Design review of a minibinder against a Calditrichota response regulator

A phenylalanine on a surface helix, with a leucine and a lysine beside it, marks the site on this target, a response regulator from Calditrichota. The binder is a helical miniprotein of 68 residues. All structures and binding effects here are computed, not measured.

Target sequence: MRALIVEDNFTNRKILQRFLEDKFETDVAVDGLEAVAAFQEALNEGKPYNVIFLDIMMPNKDGMEVLRDIREYEEKRGIMGLDGVKIIMTSSLEGNHDILNAFKAGCEAYIVKPYNKQQIEARLAELGCDTVTV

Starting binder: SLALEIEFYKYLRRFSSKPHLKMGREFEKRLKELRARNAGGATRRERERDERKLIREMKKETERVAAQ

Predicted structure:
Amino acid sequence: MRALIVEDNFTNRKILQRFLEDKFETDVAVDGLEAVAAFQEALNEGKPYNVIFLDIMMPNKDGMEVLRDIREYEEKRGIMGLDGVKIIMTSSLEGNHDILNAFKAGCEAYIVKPYNKQQIEARLAELGCDTVTV
Amino acid sequence: SLALEIEFYKYLRRFSSKPHLKMGREFEKRLKELRARNAGGATRRERERDERKLIREMKKETERVAAQ
């Protein structure tokens, strides 16, 4: 299982990596431009990410812009919704309009910071992103 | 309510193609019209009931379009 962690805060990146390291090969992106590039590269190499943890509040290209770009890229490639990468938004924003906009744009889950291991594991299980050795 | 709206958009992710994007836009249109109609005197319970009904109708229509 491959995971991309999109988070500009060093401490939050390390926390997520530690939560995922037993079950996932993790890559990190520190901004939205790196995130889109990493996603496209992985998909084009035939090794797409299974899940992306995507922070909303980032400078330059924010997580909502990244989410839209990923879904647009998938659509152009003929990738249907259930076959697309699973995107879990992470954010300090808990307003109803912020949460709803994320789902309208195509995320699968939304986690309000601070997050913990149990929340992360629960969302992964709901999305079928548990590690399975084939 | 917010939970009902999230439920519909998550449901649409199963059918994210050009026809199903139209279902999302149609839902927003009908929801806006429904809320405008209900702003004129509907109770909170009536608003919630009407929105749940709309979501059920939109799910059925989405399934019909997807089965084509």

That phenylalanine is target F103, and binder I6, Y9 and K10 meet it from the first helix. Binder L2, E5 and Y9 cover target L100, while binder E28, on the second helix, pairs with target K104. Each step makes one or two swaps in the working design, the best binder so far.

The first step is E5N/S16A, and this variant's predicted engagement with the target fades. Binder E5 normally lies against target L100, and S16, in the loop after the first helix, grazes target G81. The variant cannot be placed reliably, so its contacts are unknown. Asparagine is shorter than glutamate and less suited to a helix, though either swap could be responsible.

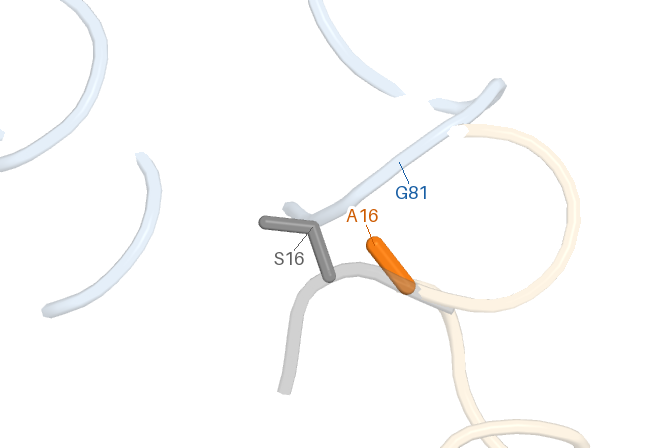
S16A near target G81, with the old side chain in gray, the new one in orange and the target in blue. Here and below, any dashes link polar atoms that lie close in one sampled model; the description keeps to bonds found in a majority of the models.

Next comes E5D/K10A, and the modelled hold on the target is looser. The swaps shorten binder side chains that rest on target L100 and F103, and no dependable pose emerges. Poorer cover of that hydrophobic patch is a plausible cause, since even charged residues can shield it with their carbon stems.

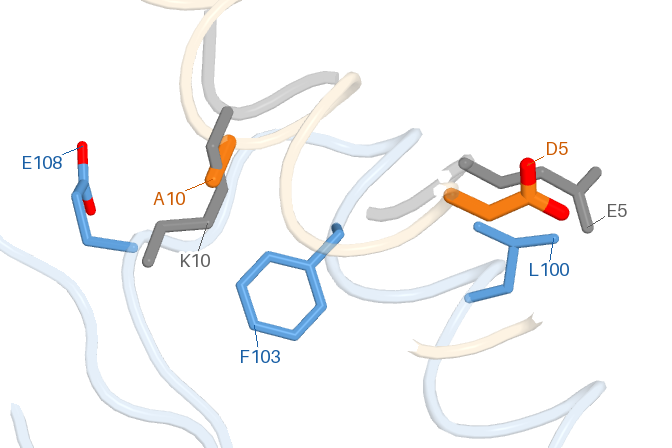
K10A and E5D with target L100, F103 and E108.

Once K10H/L21F is introduced, the predicted interaction stays about the same. Histidine gives up binder K10's contact with target F103 and only brushes target E108, while position 21, on the second helix, makes no lasting contact before or after. The lysine's contact therefore looks dispensable, but neither swap is kept.

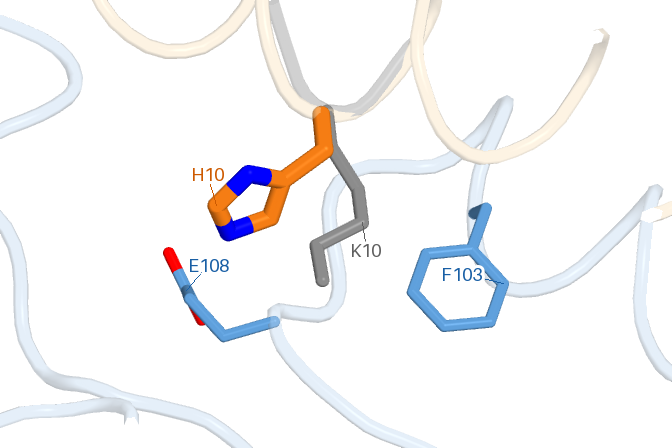
K10H beside target F103 and E108.

The L2K variant's engagement with the target likely weakens. Binder L2, at the start of the first helix, sits against target N96 and L100, and with lysine there the binder's placement becomes uncertain. This lone swap suggests that a charge is a poor substitute for a nonpolar partner beside the target's leucine.

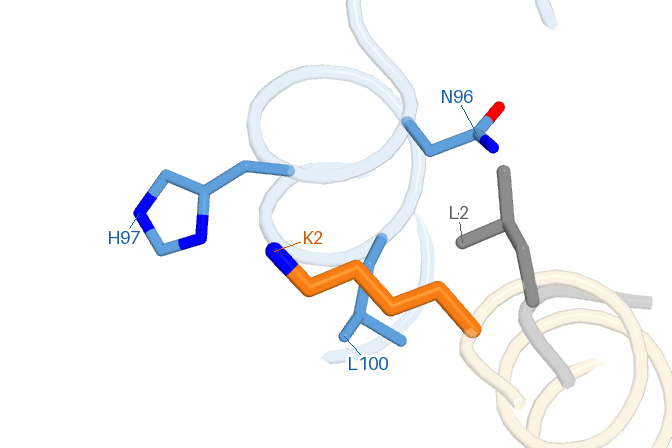
L2K with target N96, H97 and L100.

With E28Q/R30K, the computed hold is looser. Glutamine lacks the charge that lets binder E28 form a salt bridge with target K104, whereas binder R30, on the same helix, has no regular contact to lose. The missing bridge is the likelier cause, although there is no trustworthy pose to confirm it.

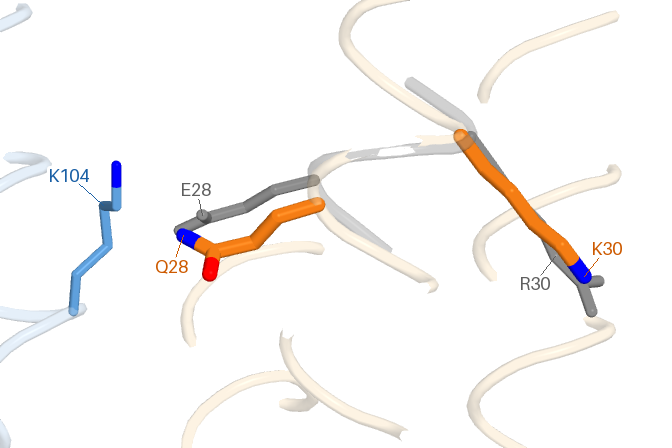
E28Q/R30K with target K104, the variant laid onto the earlier design's pose.

Once Y9F/S17Y is introduced, the predicted interaction strengthens greatly. Binder F9 keeps the tyrosine's contacts with target L100, F103 and K104. At the start of the second helix, where serine only skims target M80, Y17 lies against target R71, E72, E75 and A105. Its hydroxyl hydrogen-bonds to the A105 backbone, and its own backbone bonds to E75. Binder H20 also gains a bond to the backbone of target K104, and binder E28 settles against that lysine. The new contacts point to Y17, though the swaps arrive together. Both enter the working design.

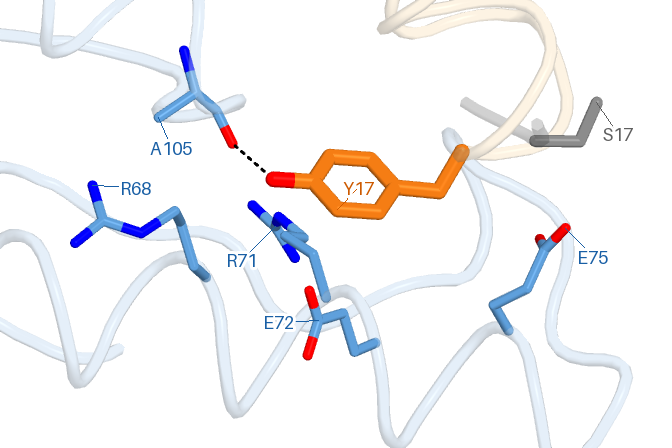
S17Y with target R68, R71, E72, E75 and A105, the old binder laid onto the new pose.

The K10F/Y17F variant's modelled engagement fades sharply. Without the hydroxyl, binder residue 17 loses its bond to target A105 and its contact with A105 and R71, keeping E72 and E75. Binder F10 meets target E108 instead of F103, and binder L2 slips off target L100. The hydroxyl may anchor the ring, but the cost cannot be divided between the swaps.

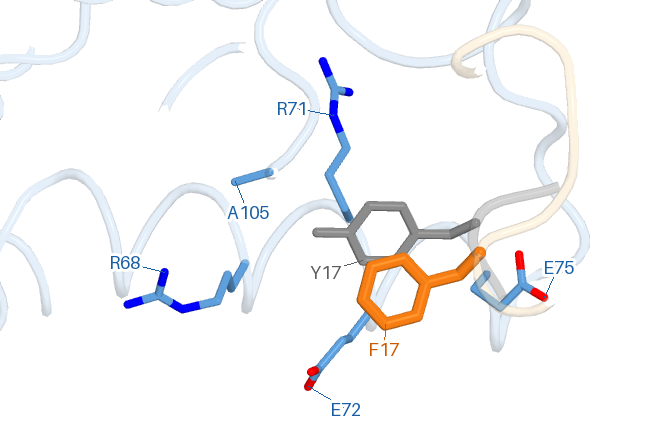
Y17F with target R68, R71, E72, E75 and A105.

The next swap is F15Y, and the predicted hold is looser. Either ring at this binder loop position makes only glancing contact with target G81, yet binder Y17 no longer rests against target A105. The added hydroxyl may unsettle the loop that positions Y17, so F15 stays.

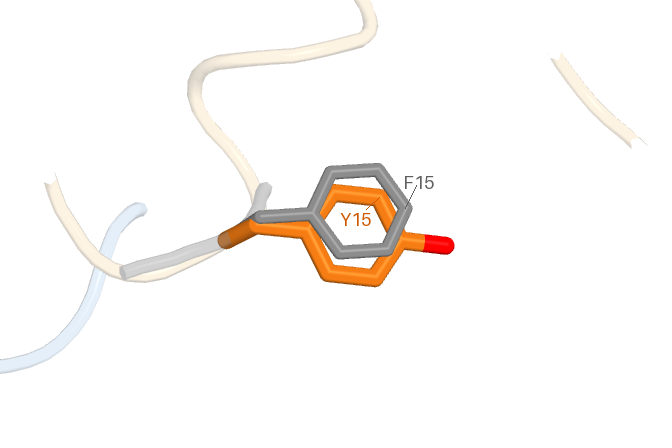
F15Y, with no target residue close enough to be drawn.

Once K18R/L21I is introduced, the computed interaction weakens. These second-helix positions remain at the fringe, with binder residue 18 just reaching target E75 and residue 21 just reaching target K104. Binder Y17, however, loses both its hydrogen bond and its packing with target A105. Even conservative swaps nearby seem able to shift the tyrosine.

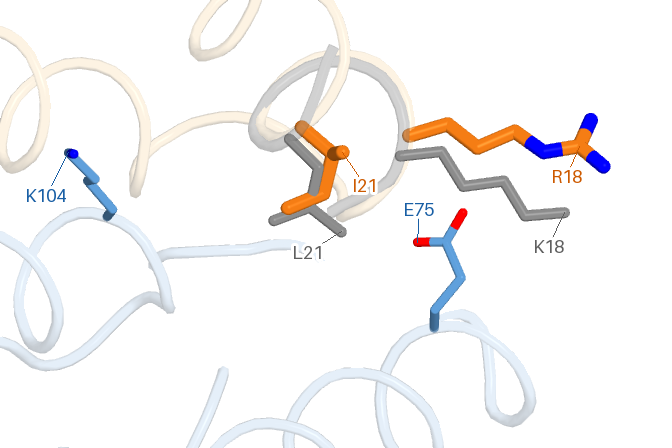
K18R and L21I with target E75 and K104.

The R13D variant's engagement is predicted to fall steeply. Binder R13, late in the first helix, lies along target R71, G81 and G106, hydrogen-bonds to the backbones of those glycines and forms a salt bridge with target E108. With aspartate, no reliable pose is found. It is short, cannot donate those bonds and would repel E108, which probably outweighs any relief from removing a positive charge near target R71.

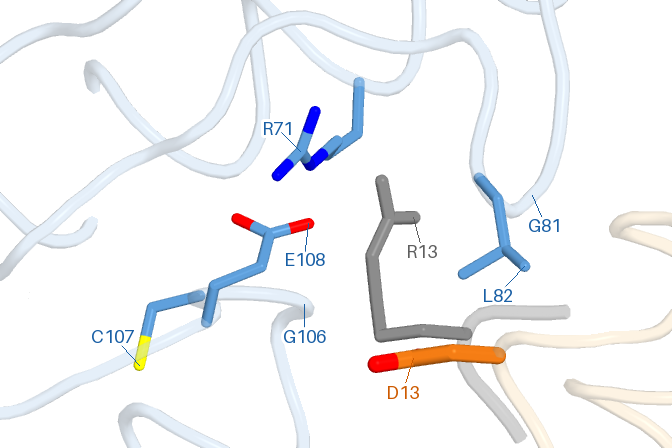
R13D with target R71, G81, L82, G106, C107 and E108.

For F9Y/K18N, the modelled hold is looser. Binder Y9 meets target L100, F103 and K104 just as phenylalanine does, and N18 turns the lysine's faint contact with target E75 into close packing and a hydrogen bond. The contacts do not explain the decline, and they show that an added bond need not improve a design.

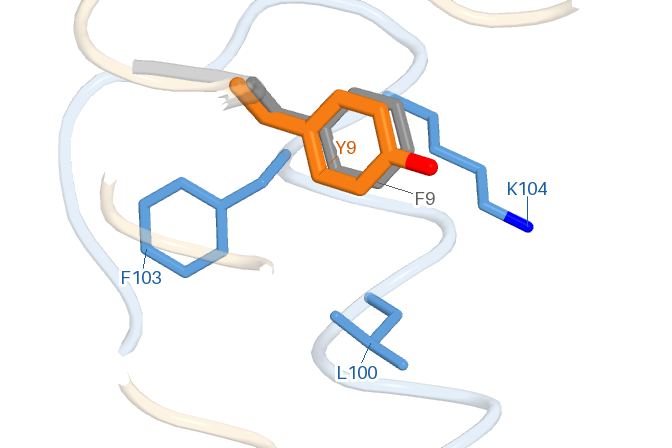
F9Y with target L100, F103 and K104.

Once L2I/Y17F is introduced, the predicted interaction weakens. Binder I2 preserves the contacts with target N96 and L100. F17 stays against target R71, E72 and E75 and keeps its backbone bond, but no longer reaches A105. That loss again implicates the hydroxyl, although a cost from isoleucine cannot be excluded.

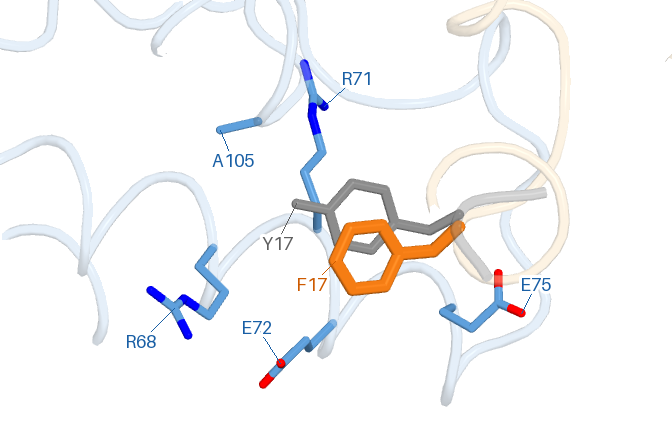
Y17F among target R68, R71, E72, E75 and A105.

The F9Y/S16T variant's computed engagement drops a long way. Here binder Y9 retains target F103 and K104 but loses L100, and binder E28 stops packing against K104. In the loop, T16 brushes target M80 and G81, where serine brushes E75 and M80. The branched threonine may alter the loop and so the seating of both helices, but its effect is not isolated.

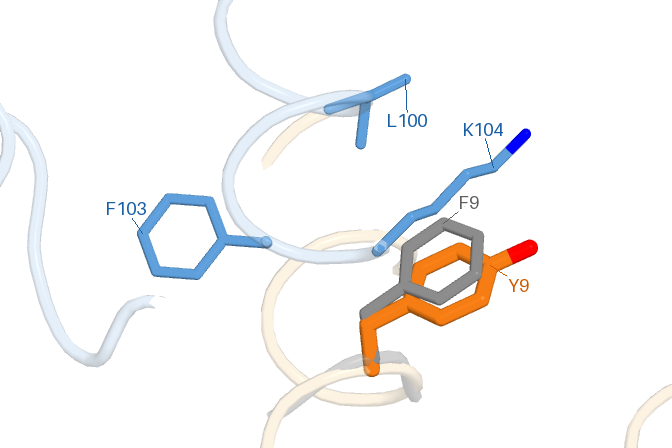
F9Y beside target L100, F103 and K104.

The next step is F9Y/R44E, and the predicted hold is tighter. Binder Y9 keeps target L100, F103 and K104, while position 44, on the third helix, has no sustained target contact as either residue. A backbone-to-backbone hydrogen bond appears between binder R13 and target L82. Since F9Y fares worse with other partners, R44E may be helping, perhaps through the binder's charge or fold, though its contacts offer no explanation. Both swaps join the working design.

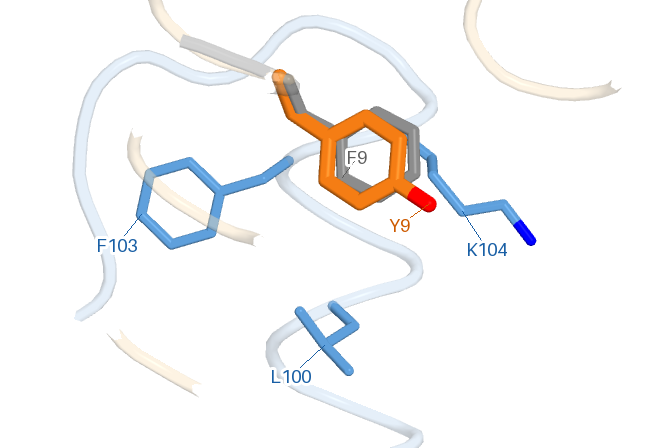
F9Y and the target residues L100, F103 and K104.

Once P19I is introduced, the modelled interaction strengthens. Neither residue engages the target from this spot early in the second helix, but neighbouring binder H20 adds a hydrogen bond to the backbone of target F103. Removing proline's rigid ring may let the helix present the histidine better. The swap is carried forward.

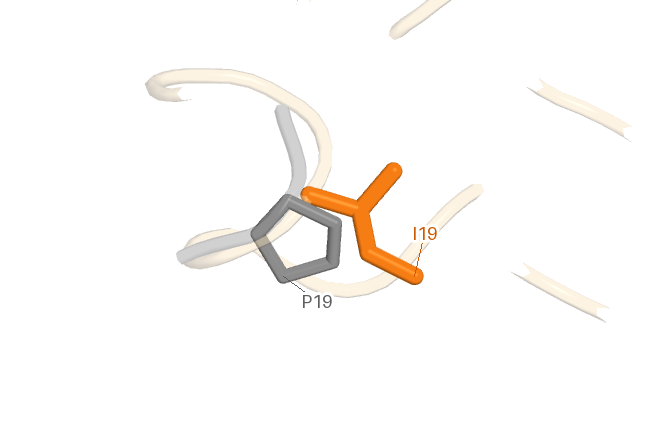
P19I, with no target residue near enough to be drawn.

The K10R variant's engagement with the target likely remains steady. Arginine keeps the contact with target F103 and adds a hydrogen bond to the backbone of target E108. That bond may do little more than replace one with water, and the working design retains K10.

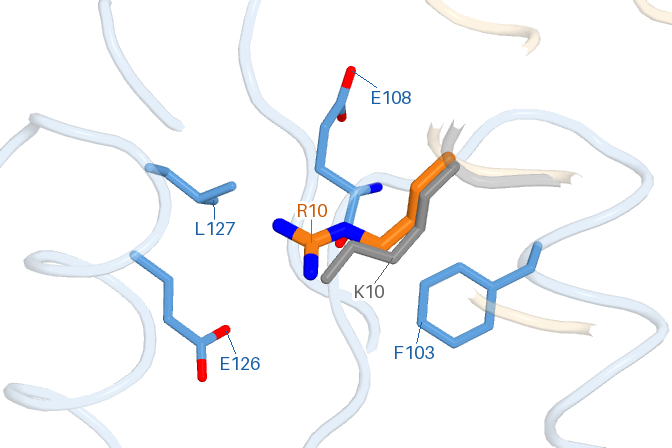
K10R with target F103, E108, E126 and L127.

With E5R, the predicted hold is neither tighter nor looser. Arginine leans on target L100 as glutamate does, despite bringing a like charge close to target K104. Tolerance of a reversed charge suggests that a long, helix-friendly side chain matters more here than its sign. Binder E5 stays.

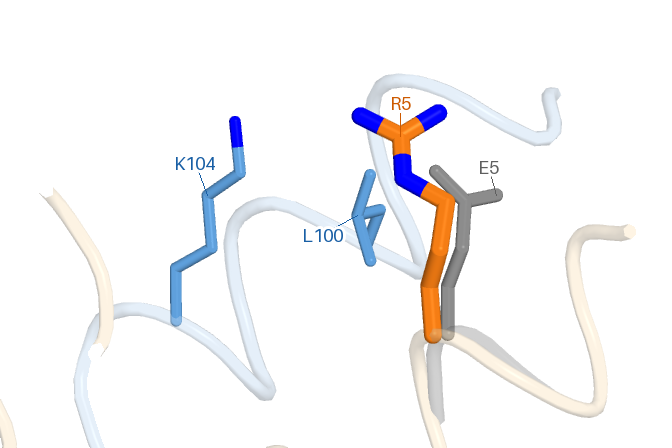
E5R with target L100 and K104.

Once Y17F/H20N is introduced, the computed interaction weakens severely. Binder F17 is left touching only target E75, N20 loses the histidine's bonds to the backbone of target F103 and K104, and binder K18 loses a backbone bond to E75. Removing these neighbouring polar anchors together probably frees the start of the second helix from the target.

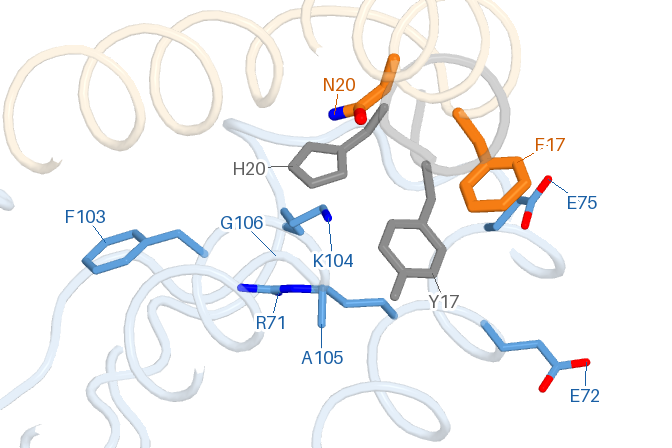
Y17F and H20N with target R71, E72, E75, F103, K104, A105 and G106.

The R14M/Y17L variant's engagement is expected to fade. Binder M14, at the end of the first helix, rests on target L82 as arginine does. L17 keeps target R71, E72 and E75, including the backbone bond, but loses A105 altogether. As with phenylalanine, hydrophobic bulk seems to replace only part of what tyrosine offers, though R14M may share the cost.

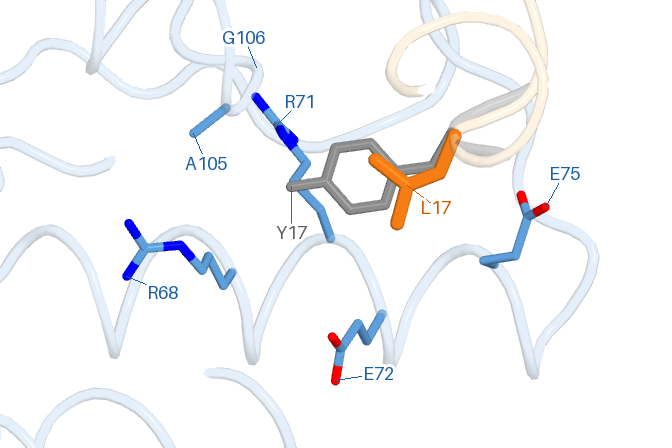
Y17L with target R68, R71, E72, E75, A105 and G106.

The best design overall is the working design left by the P19I step. It carries S17Y/P19I/R44E relative to the start, with position 9 back at tyrosine. Its interface is modelled with confidence, and its predicted binding is far better than that of the starting binder.

Final binder: SLALEIEFYKYLRRFSYKIHLKMGREFEKRLKELRARNAGGATERERERDERKLIREMKKETERVAAQ

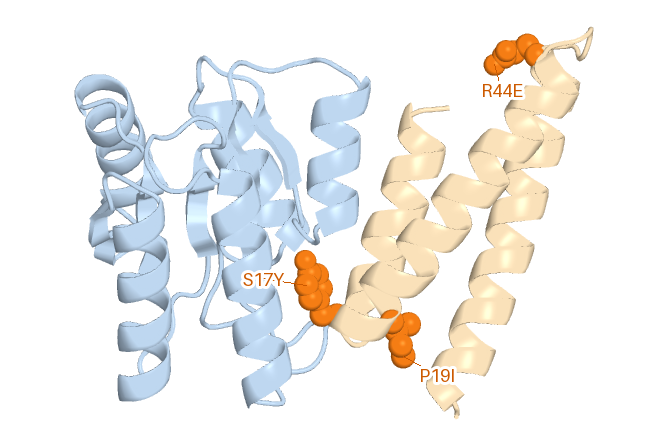
The whole final complex, with the target in pale blue, the binder in pale orange and the side chains that differ from the start as orange spheres.

The predictions favor a binder that covers the target's L100 and F103 patch and hydrogen-bonds to the exposed backbone beside it. On the binder's first helix, that means a nonpolar residue such as leucine at position 2 and an aromatic ring at 9, with no clear choice between tyrosine and phenylalanine. I6 also covers the patch but is untested. Position 5 accepts a long side chain of either charge, and position 10 tolerates lysine, arginine or histidine. Arginine is favored at 13, where it reaches target G81, G106 and E108.

On the second helix, the predictions favor tyrosine at 17, with its ring against target R71, E72 and E75 and its hydroxyl on the A105 backbone. Histidine at 20 suits the backbone of target F103 and K104, and glutamate at 28 suits the charge of K104, although the evidence for all three positions comes from paired swaps. Isoleucine is preferred to proline at 19. The changes to avoid are lysine at 2, aspartate at 13, tyrosine at 15 and, less certainly, short polar residues at 5 and loss of the hydroxyl at 17. Swaps at 16 and 18 also call for caution, since every variant carrying one is predicted to bind less well.